Mutations in a nanobody modelled against the ParE protein of Hyphomicrobiales

A tyrosine on a β-strand was the only aromatic residue in the site studied here, on the plasmid stabilization system protein ParE from Hyphomicrobiales. Beside the strand lay a helical surface that mixed charged and aliphatic side chains. The binder was a nanobody (VHH) of 125 residues. All structures and effects below were computed rather than measured, and real binding may differ.

Target sequence: MAVTVVYKRAAEAEITDIVEYHEAQRPGVGVAFLDELRRIEAHLQQNPALYHEVMPGIRRAPLRRFPYGVFYLIENGQVVVLACFHLRRAPRPHMELKAR

Starting nanobody sequence: QVQLVESGGGSVQAGGSLRLSCAASGQASSLRYQGWFRQAPGKEREGVAALDWSGGTTYYADSVKGRFTVSLDNAKNTVYLQMNSLKPEDTALYYCAAGRLGVEDVLESGSYAYWGQGTQVTVSA

Modelled complex:
């Protein structure tokens, strides 16, 4: 059975905002962002531990063409995406991410 | 931006059938999940059925299993809810919802970013 990738509500909201922002600037850019996100999902389904931990229990997958990182953990045999943050913005506390 | 428009609501006697349509427009080609929700007067909105566009997997609330069927027309970006053997307790405002990402519970309303305005279904005894 393939590893499932699921998104917390806060992560889904962040990604929706990113997509809508980029589509408003230039049609097609938000779709390109989603294509990279789906590529990361495919990698994680093959190897959930592919990306190294950046905080205890939390790993970060950087997008290649966008300055964002996908923050996730591995729980009960699935990948749980906690956040998608712009990489040049202030870091978020570990406990805030875990509370999600 | 994604817009969802429901249609096909109406009044029907118990035992009858209706088919609801949800047409998606805008940046709809990147949608991954579509859900049908309903809200009866004085009750909370509840998930009825959902569909994963990529795999065709369908999900149903226990109260509608065997009576309701979701289907997808990719060419029209339209999802249908076929409602058979309707009962008075199916009376509600029915909403189409859609999302781009996999979530823990596809029948949970908070899992969806885009929503239609709803179409009324009334089932008389």
């Amino acid at each position: 059975m393939a590893v499932t990738v699921v998104y917390k509500r806060a992560a889904e909201a962040e990604i929706t905002d990113i997509v809508e922002y980029h589509e408003a600037q230039r049609p097609g850019v938000g779709v390109a962002f989603l294509d990279e996100l789906r590529r990361i999902e495919a990698h994680l389904q093959q190897n959930p531990a592919l990306y190294h931990e950046v905080m205890p229990g939390i790993r970060r997958a950087p997008l290649r063409r966008f300055p964002y990182g996908v923050f996730y953990l591995i729980e009960n045999g699935q990948v749980v995406v906690l956040a998608c943050f712009h990489l040049r913005r202030a870091p978020r506390p570990h406990m805030e991410l875990k509370a999600r | 931006q994604v817009q969802l428009v429901e249609s096909g609501g109406g009044s029907v006697q118990a035992g009858g059938s209706l088919r609801l349509s949800c047409a998606a427009s805008g940046q709809a080609s990147s949608l991954r999940y579509q859900g049908w929700f309903r809200q009866a007067p004085g009750k909370e909105r509840e998930g009825v059925a959902a569909l994963d566009w990529s795999g065709g997997t369908t999900y149903y609330a226990d109260s509608v299993k065997g009576r309701f069927t979701v289907s997808l027309d990719n060419a029209k970006n339209t999802v249908y809810l076929q409602m058979n053997s309707l009962k008075p307790e199916d009376t509600a405002l029915y909403y189409c919802a859609a999302g781009r990402l996999g979530v823990e519970d596809v029948l949970e309303s908070g899992s969806y970013a885009y929503w239609g305005q709803g179409t009324q279904v009334t089932v008389s005894a």

Residues were numbered sequentially along each chain, without an antibody numbering scheme. In the starting model, the nanobody's CDR3 spanned the target's strand, at V6 and Y7, and its helical surface, including E12, E20 and R38. CDR1 met target E23, R38 and E41. Each mutant was made from, and compared with, the best design up to that point, called the baseline.

Mutant 1. S30->I changed a CDR1 serine whose backbone formed a hydrogen bond with target R38. The mutation was predicted to destabilize the complex. No reliable binding pose emerged, so the contacts of the isoleucine were unknown. A larger, branched side chain may have been hard to accommodate so close to the target.

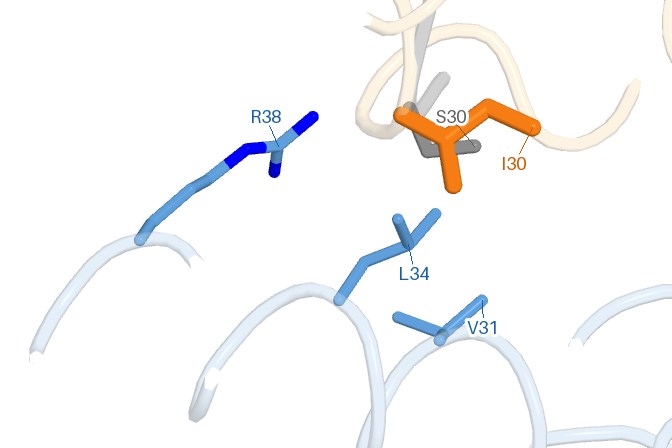
S30->I near target V31, L34 and R38, with the old side chain in gray, the new one in orange and target residues in blue. The close-ups each come from a single predicted structure, whose polar contacts are dashed; the text goes by what most predictions agree on, which may be fewer bonds.

Mutant 2. L101->N, G102->R and E108->D were made together in CDR3. L101 had packed against target Y7, E12 and I15, G102 had formed a backbone-to-backbone hydrogen bond with Y7, and E108 had made a salt bridge with target R9. This mutant was predicted to bind far more tightly and became the baseline. N101 gave up I15 but stayed against Y7 and E12, hydrogen bonding to E12 through its backbone and to both E12 and R38 through its side chain. R102 kept the backbone bond and added packing on target V6, while D108 preserved the salt bridge. Elsewhere, the backbone of nanobody R100 gained a bond to E12, nanobody Y114 settled against target T16, and S30 lost its bond to R38. An amide can both donate and accept hydrogen bonds, which plausibly suited a position between an acid and a base, although the gain could not be assigned to any one mutation.

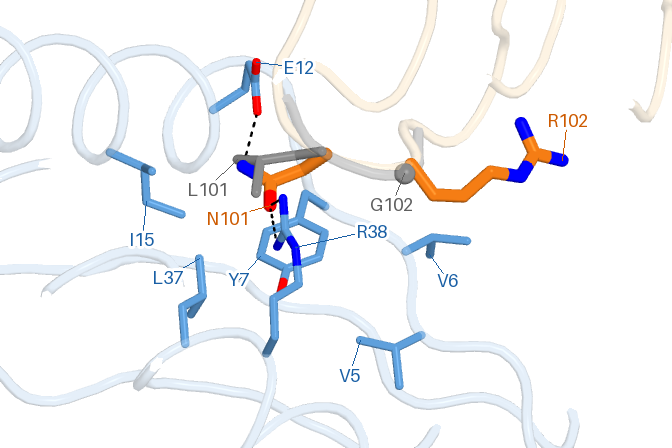
L101->N and G102->R with target V5, V6, Y7, E12, I15, L37 and R38.

Mutant 3. S30->I was made again on the new baseline, where the serine only grazed target L34 and R38. Binding was predicted to be much weaker, and the model again gave no dependable pose. Light contact with a nearby leucine apparently did not mean that there was room for another hydrophobic group.

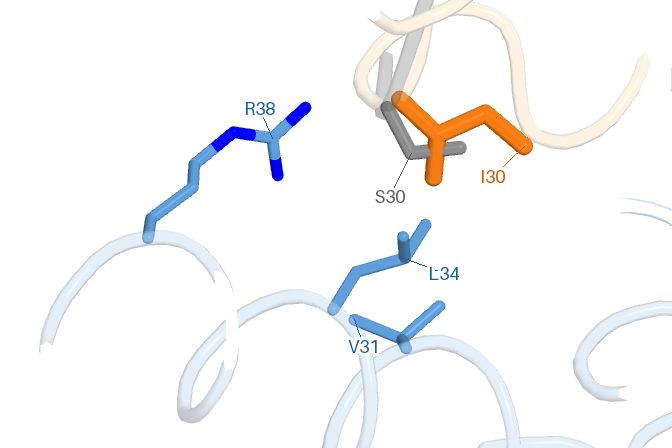
S30->I beside target V31, L34 and R38.

Mutant 4. A113->G removed a CDR3 methyl group that rested on target T16. The change was predicted to boost binding and was carried forward. G113 made only marginal contact with T16, while nanobody V103 now packed against target E12. Losing the methyl group, or gaining the backbone freedom of glycine, may have let the loop sit better on the helix.

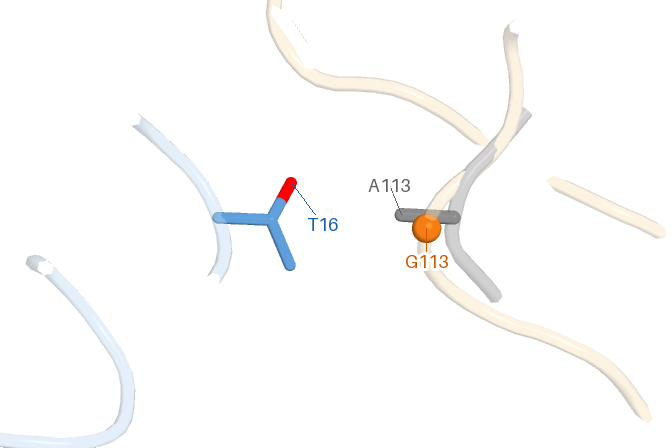
A113->G next to target T16.

Mutant 5. G99->Y put an aromatic ring at a CDR3 position that had lightly brushed target E12. It was predicted to destabilize the complex severely, and the nanobody could not be placed with confidence. The ring may have crowded the helix, or the loop may have needed a backbone shape that glycine adopts most easily.

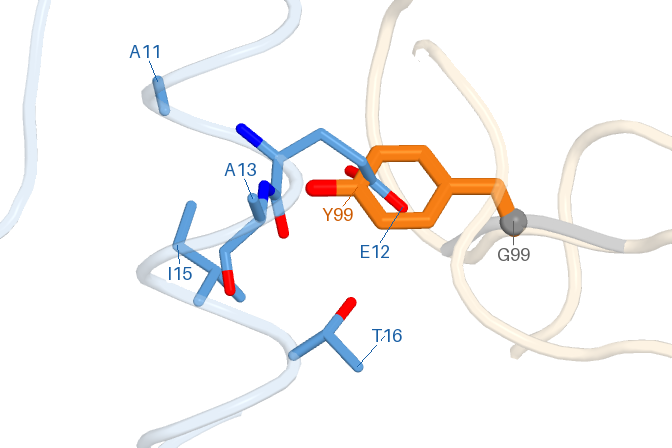
G99->Y laid onto the baseline pose, with target A11, E12, A13, I15 and T16.

Mutant 6. S30->I was tested on the baseline that now included G113, with the serine still at the fringe of target L34 and R38. A large loss of binding was predicted, once more without a credible pose. Isoleucine had thus been disfavored in three backgrounds, which pointed to a constraint local to this part of CDR1.

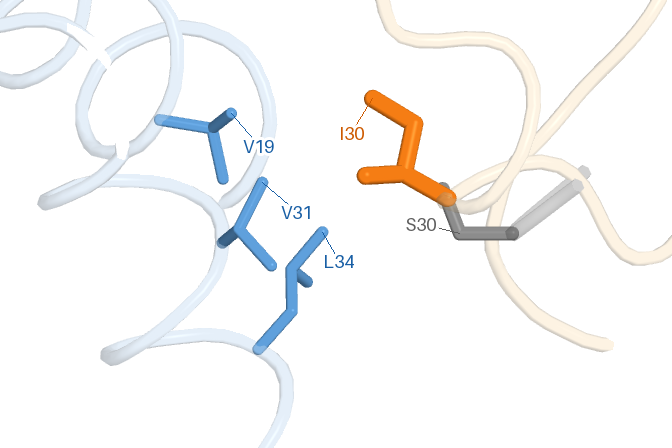
S30->I with target V19, V31 and L34.

Mutant 7. Q27->V in CDR1 was combined with V103->H and S111->Y in CDR3. Q27 had packed on target E23 and V31, V103 had packed on E12, and S111 had lain just within reach of R9 and E12. Together the mutations were predicted to diminish binding greatly. V27 and H103 kept their predecessors' partners, and Y111 packed against target K8 and R9, while nanobody E104 lost its packing on K8. The tyrosine may have intruded on E104, but the contacts did not account well for so large a loss or single out a cause.

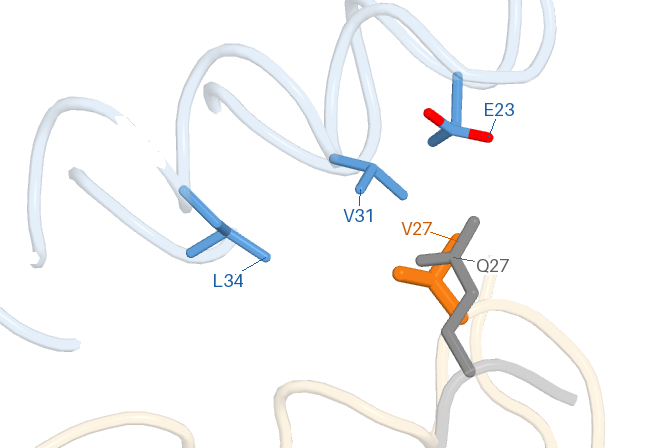
Q27->V with target E23, V31 and L34.

Mutant 8. R102->E, D108->S and G110->M all fell in CDR3. R102 had lain against target T4 and V6 and bonded to the backbone of Y7, D108 had paired with target R9, and G110 had scarcely reached R9. The mutant was predicted to bind far more weakly and yielded no trustworthy pose. Serine could not have maintained the salt bridge, and the charge reversal at 102 or the added bulk at 110 could also have contributed.

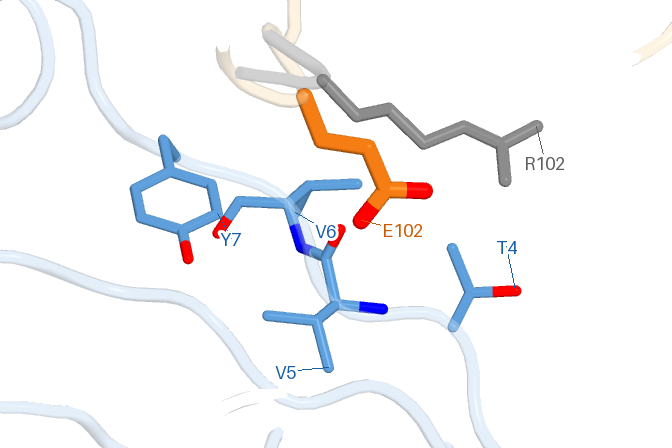
R102->E laid onto the baseline pose, with target T4, V5, V6 and Y7.

Mutant 9. Y114->H replaced a CDR3 tyrosine that packed on target T16 and E20 and hydrogen bonded to E20. The prediction was a strongly destabilized complex. Histidine nevertheless made the same kinds of contact with the same residues, so the contacts alone did not explain the result. Its smaller, more polar ring may have covered the helix less effectively.

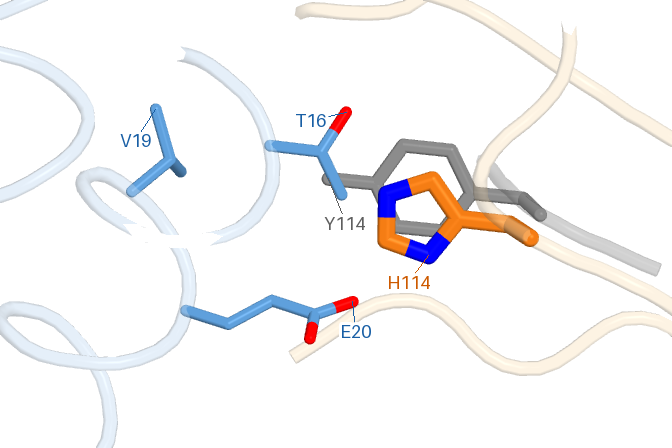
Y114->H with target T16, V19 and E20.

Mutant 10. G99->P, R102->S and D108->E altered the CDR3 glycine near target E12, the arginine lying along T4, V6 and Y7, and the aspartate paired with R9. This combination was predicted to diminish binding sharply, and no convincing pose was found. Proline would have restricted the backbone, and serine would have offered little packing against the strand. Glutamate at 108 had reached R9 in the starting design, making it a less obvious suspect, but the effects were not separated.

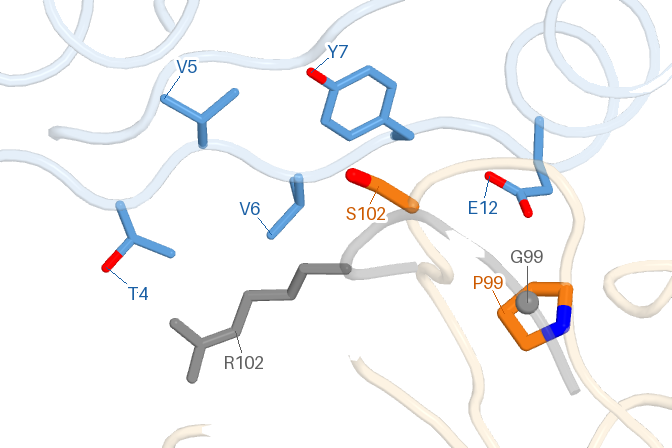
R102->S and G99->P laid onto the baseline pose, with target T4, V5, V6, Y7 and E12.

Mutant 11. N101->S shortened the CDR3 residue that packed on target Y7 and E12 and hydrogen bonded to E12 and R38. Much weaker binding was predicted. Serine retained the contact with Y7 and both its backbone and side-chain bonds to E12, but lost the packing on E12 and the bond to R38. It was probably too short to link the two charged residues.

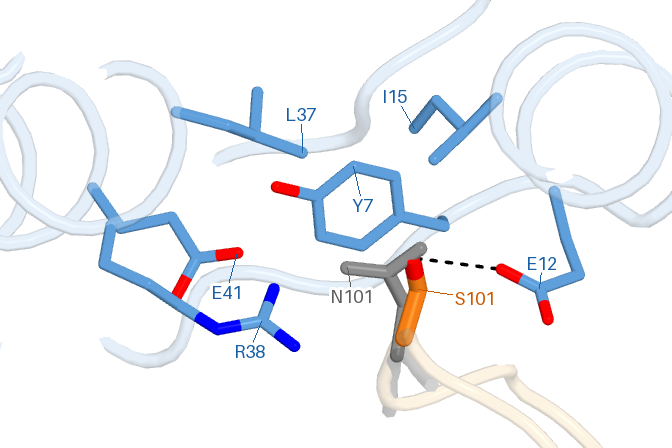
N101->S among target Y7, E12, I15, L37, R38 and E41.

Mutant 12. Y114->R introduced a positive charge in place of the ring that rested on target T16 and E20 and bonded to the latter. The mutation was predicted to destabilize the complex greatly. Arginine packed on E20 and formed a salt bridge with it, but no longer lay against T16. Taken with the histidine mutant, this suggested that the size and shape of the tyrosine ring mattered more than a polar link to E20 alone.

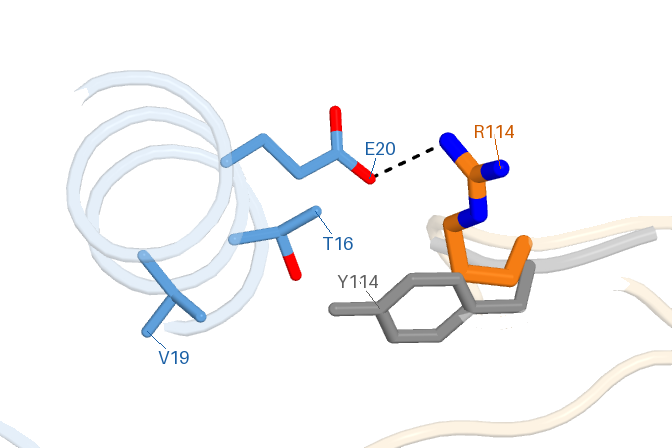
Y114->R with target T16, V19 and E20.

Mutant 13. R100->L changed a CDR3 arginine that packed on target V19 and L34 and whose backbone bonded to E12 and R38. The mutant was predicted to bind more tightly and was adopted as the baseline. Leucine kept both backbone bonds and packed on V19 and T16, leaving L34. In CDR1, S30 regained its backbone bond to R38 and R32 packed against R38, while N101 in CDR3 lost its packing on E12. The hydrogen bonds at position 100 did not require an arginine side chain, and leucine probably suited the largely nonpolar patch better while removing a positive charge near target R38.

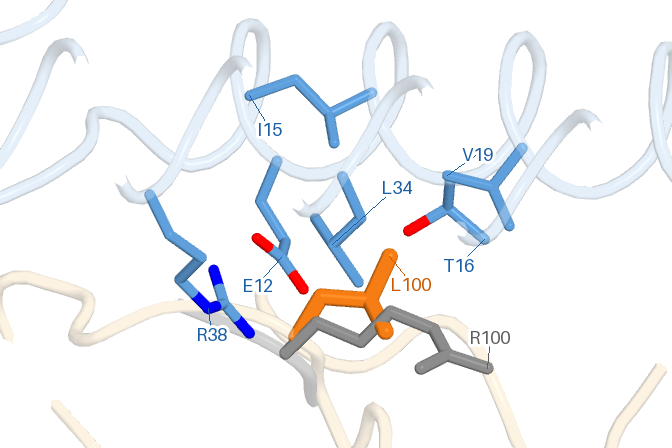
R100->L with target E12, I15, T16, V19, L34 and R38.

Mutant 14. N101->Q lengthened by one methylene the side chain that touched target Y7 and hydrogen bonded to E12 and R38. It was predicted to diminish binding. Glutamine packed on Y7, E12 and I15 and kept the backbone bond to E12, but its side chain bonded to neither charged residue. Nanobody Q1 also came against target E23, and Q27 left V31. The amide seemed to overshoot its partners, with the extra packing perhaps compensating in part.

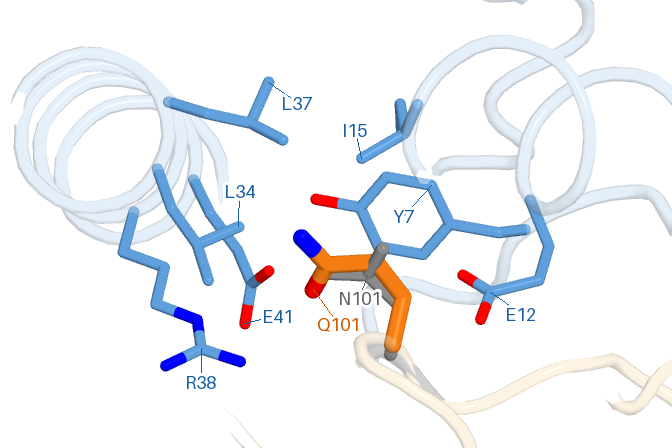
N101->Q among target Y7, E12, I15, L34, L37, R38 and E41.

Mutant 15. L100->Q, G113->S and Y114->S changed three CDR3 residues around target T16. L100 had packed on T16 and V19 while bonding to E12 and R38 through its backbone, G113 had skimmed T16, and Y114 had covered T16 and E20 and bonded to E20. The complex was predicted to be far less stable, and its pose was uncertain. The mutant lost a nonpolar side chain and a ring and regained a side chain at 113, any of which could have impaired the fit to the helix.

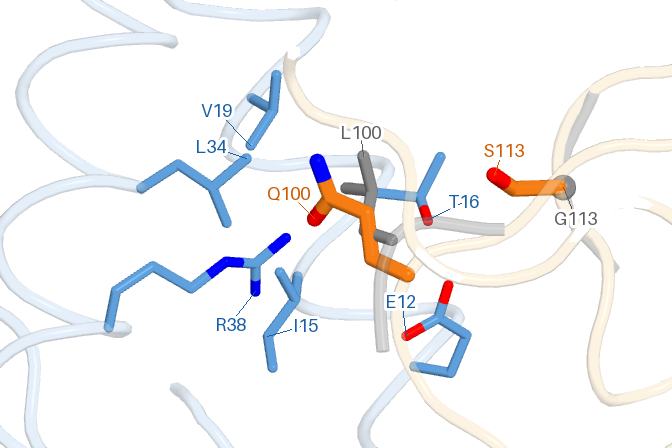
L100->Q and G113->S laid onto the baseline pose, with target E12, I15, T16, V19, L34 and R38.

Mutant 16. N101->G removed the side chain that lay against target Y7 and linked E12 to R38. Binding was predicted to fall steeply, and the model settled on no reliable pose. Glycine could supply neither the packing nor the side-chain hydrogen bonds, and it may also have loosened the loop.

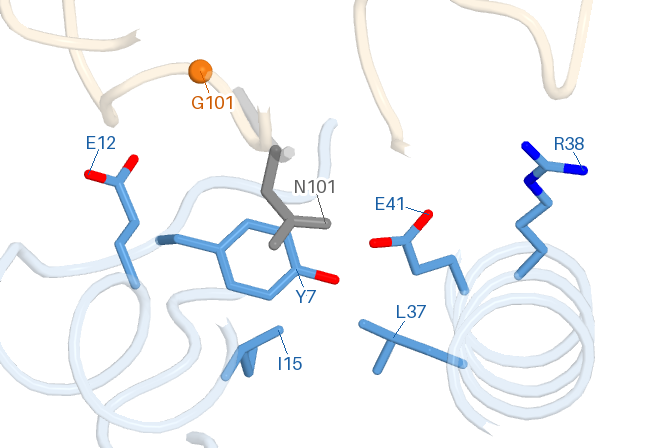
N101->G with target Y7, E12, I15, L37, R38 and E41.

Mutant 17. N101->D exchanged the amide between target Y7, E12 and R38 for a carboxylate of nearly the same shape. This mutant was predicted to bind far more weakly and could not be positioned with any certainty. Aspartate might have attracted R38, but it could not normally donate a side-chain hydrogen bond to E12 and would probably have been repelled by it.

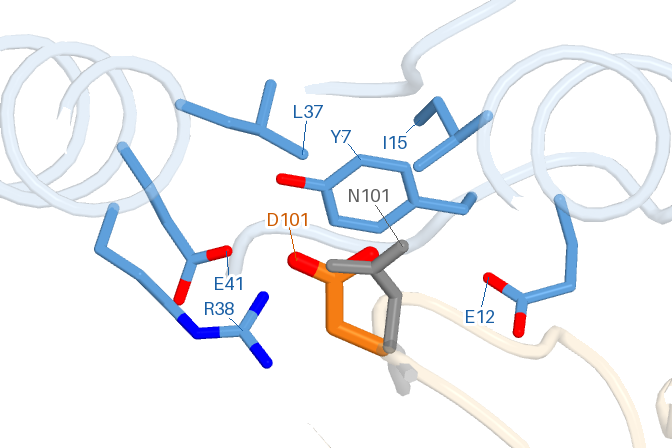
N101->D laid onto the baseline pose, with target Y7, E12, I15, L37, R38 and E41.

The best design overall was mutant 13, which carried R100->L, L101->N, G102->R, E108->D and A113->G, all in CDR3. It was predicted to bind far more tightly than the starting nanobody, and its interface was modelled with confidence.

Final nanobody sequence: QVQLVESGGGSVQAGGSLRLSCAASGQASSLRYQGWFRQAPGKEREGVAALDWSGGTTYYADSVKGRFTVSLDNAKNTVYLQMNSLKPEDTALYYCAAGLNRVEDVLDSGSYGYWGQGTQVTVSA

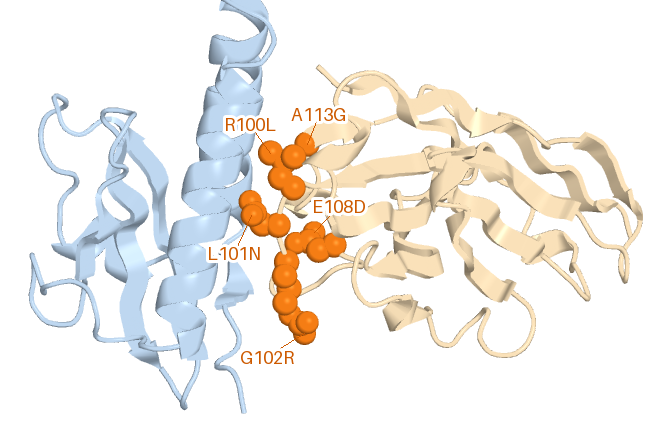
The whole final complex, with the target in pale blue, the nanobody in pale orange and the side chains that differ from the start as orange spheres.

The predictions favored a binder that engaged target E12 and R38 together, using the backbone at nanobody position 100 and a neutral amide of the right length at 101, against target Y7. Asparagine there outperformed serine, glutamine, glycine and aspartate. Along the neighboring helix, they favored leucine over arginine at 100 against target T16 and V19, glycine over alanine at 113, and tyrosine at 114 to cover T16 and bond to E20.

The favored design also bonded to the backbone of target Y7 through R102, which packed on T4 and V6, and met target K8 and R9 with the acidic E104 and D108. In CDR1, Q27 bonded to target E23, the S30 backbone to R38, and R32 paired with E41. These side-chain choices were less certain, since apart from S30 none was changed alone. The predictions argued against bulky replacements for nanobody S30 and G99, against an acid at 101 beside target E12, and against trading the ring of Y114 for a smaller ring or a salt bridge.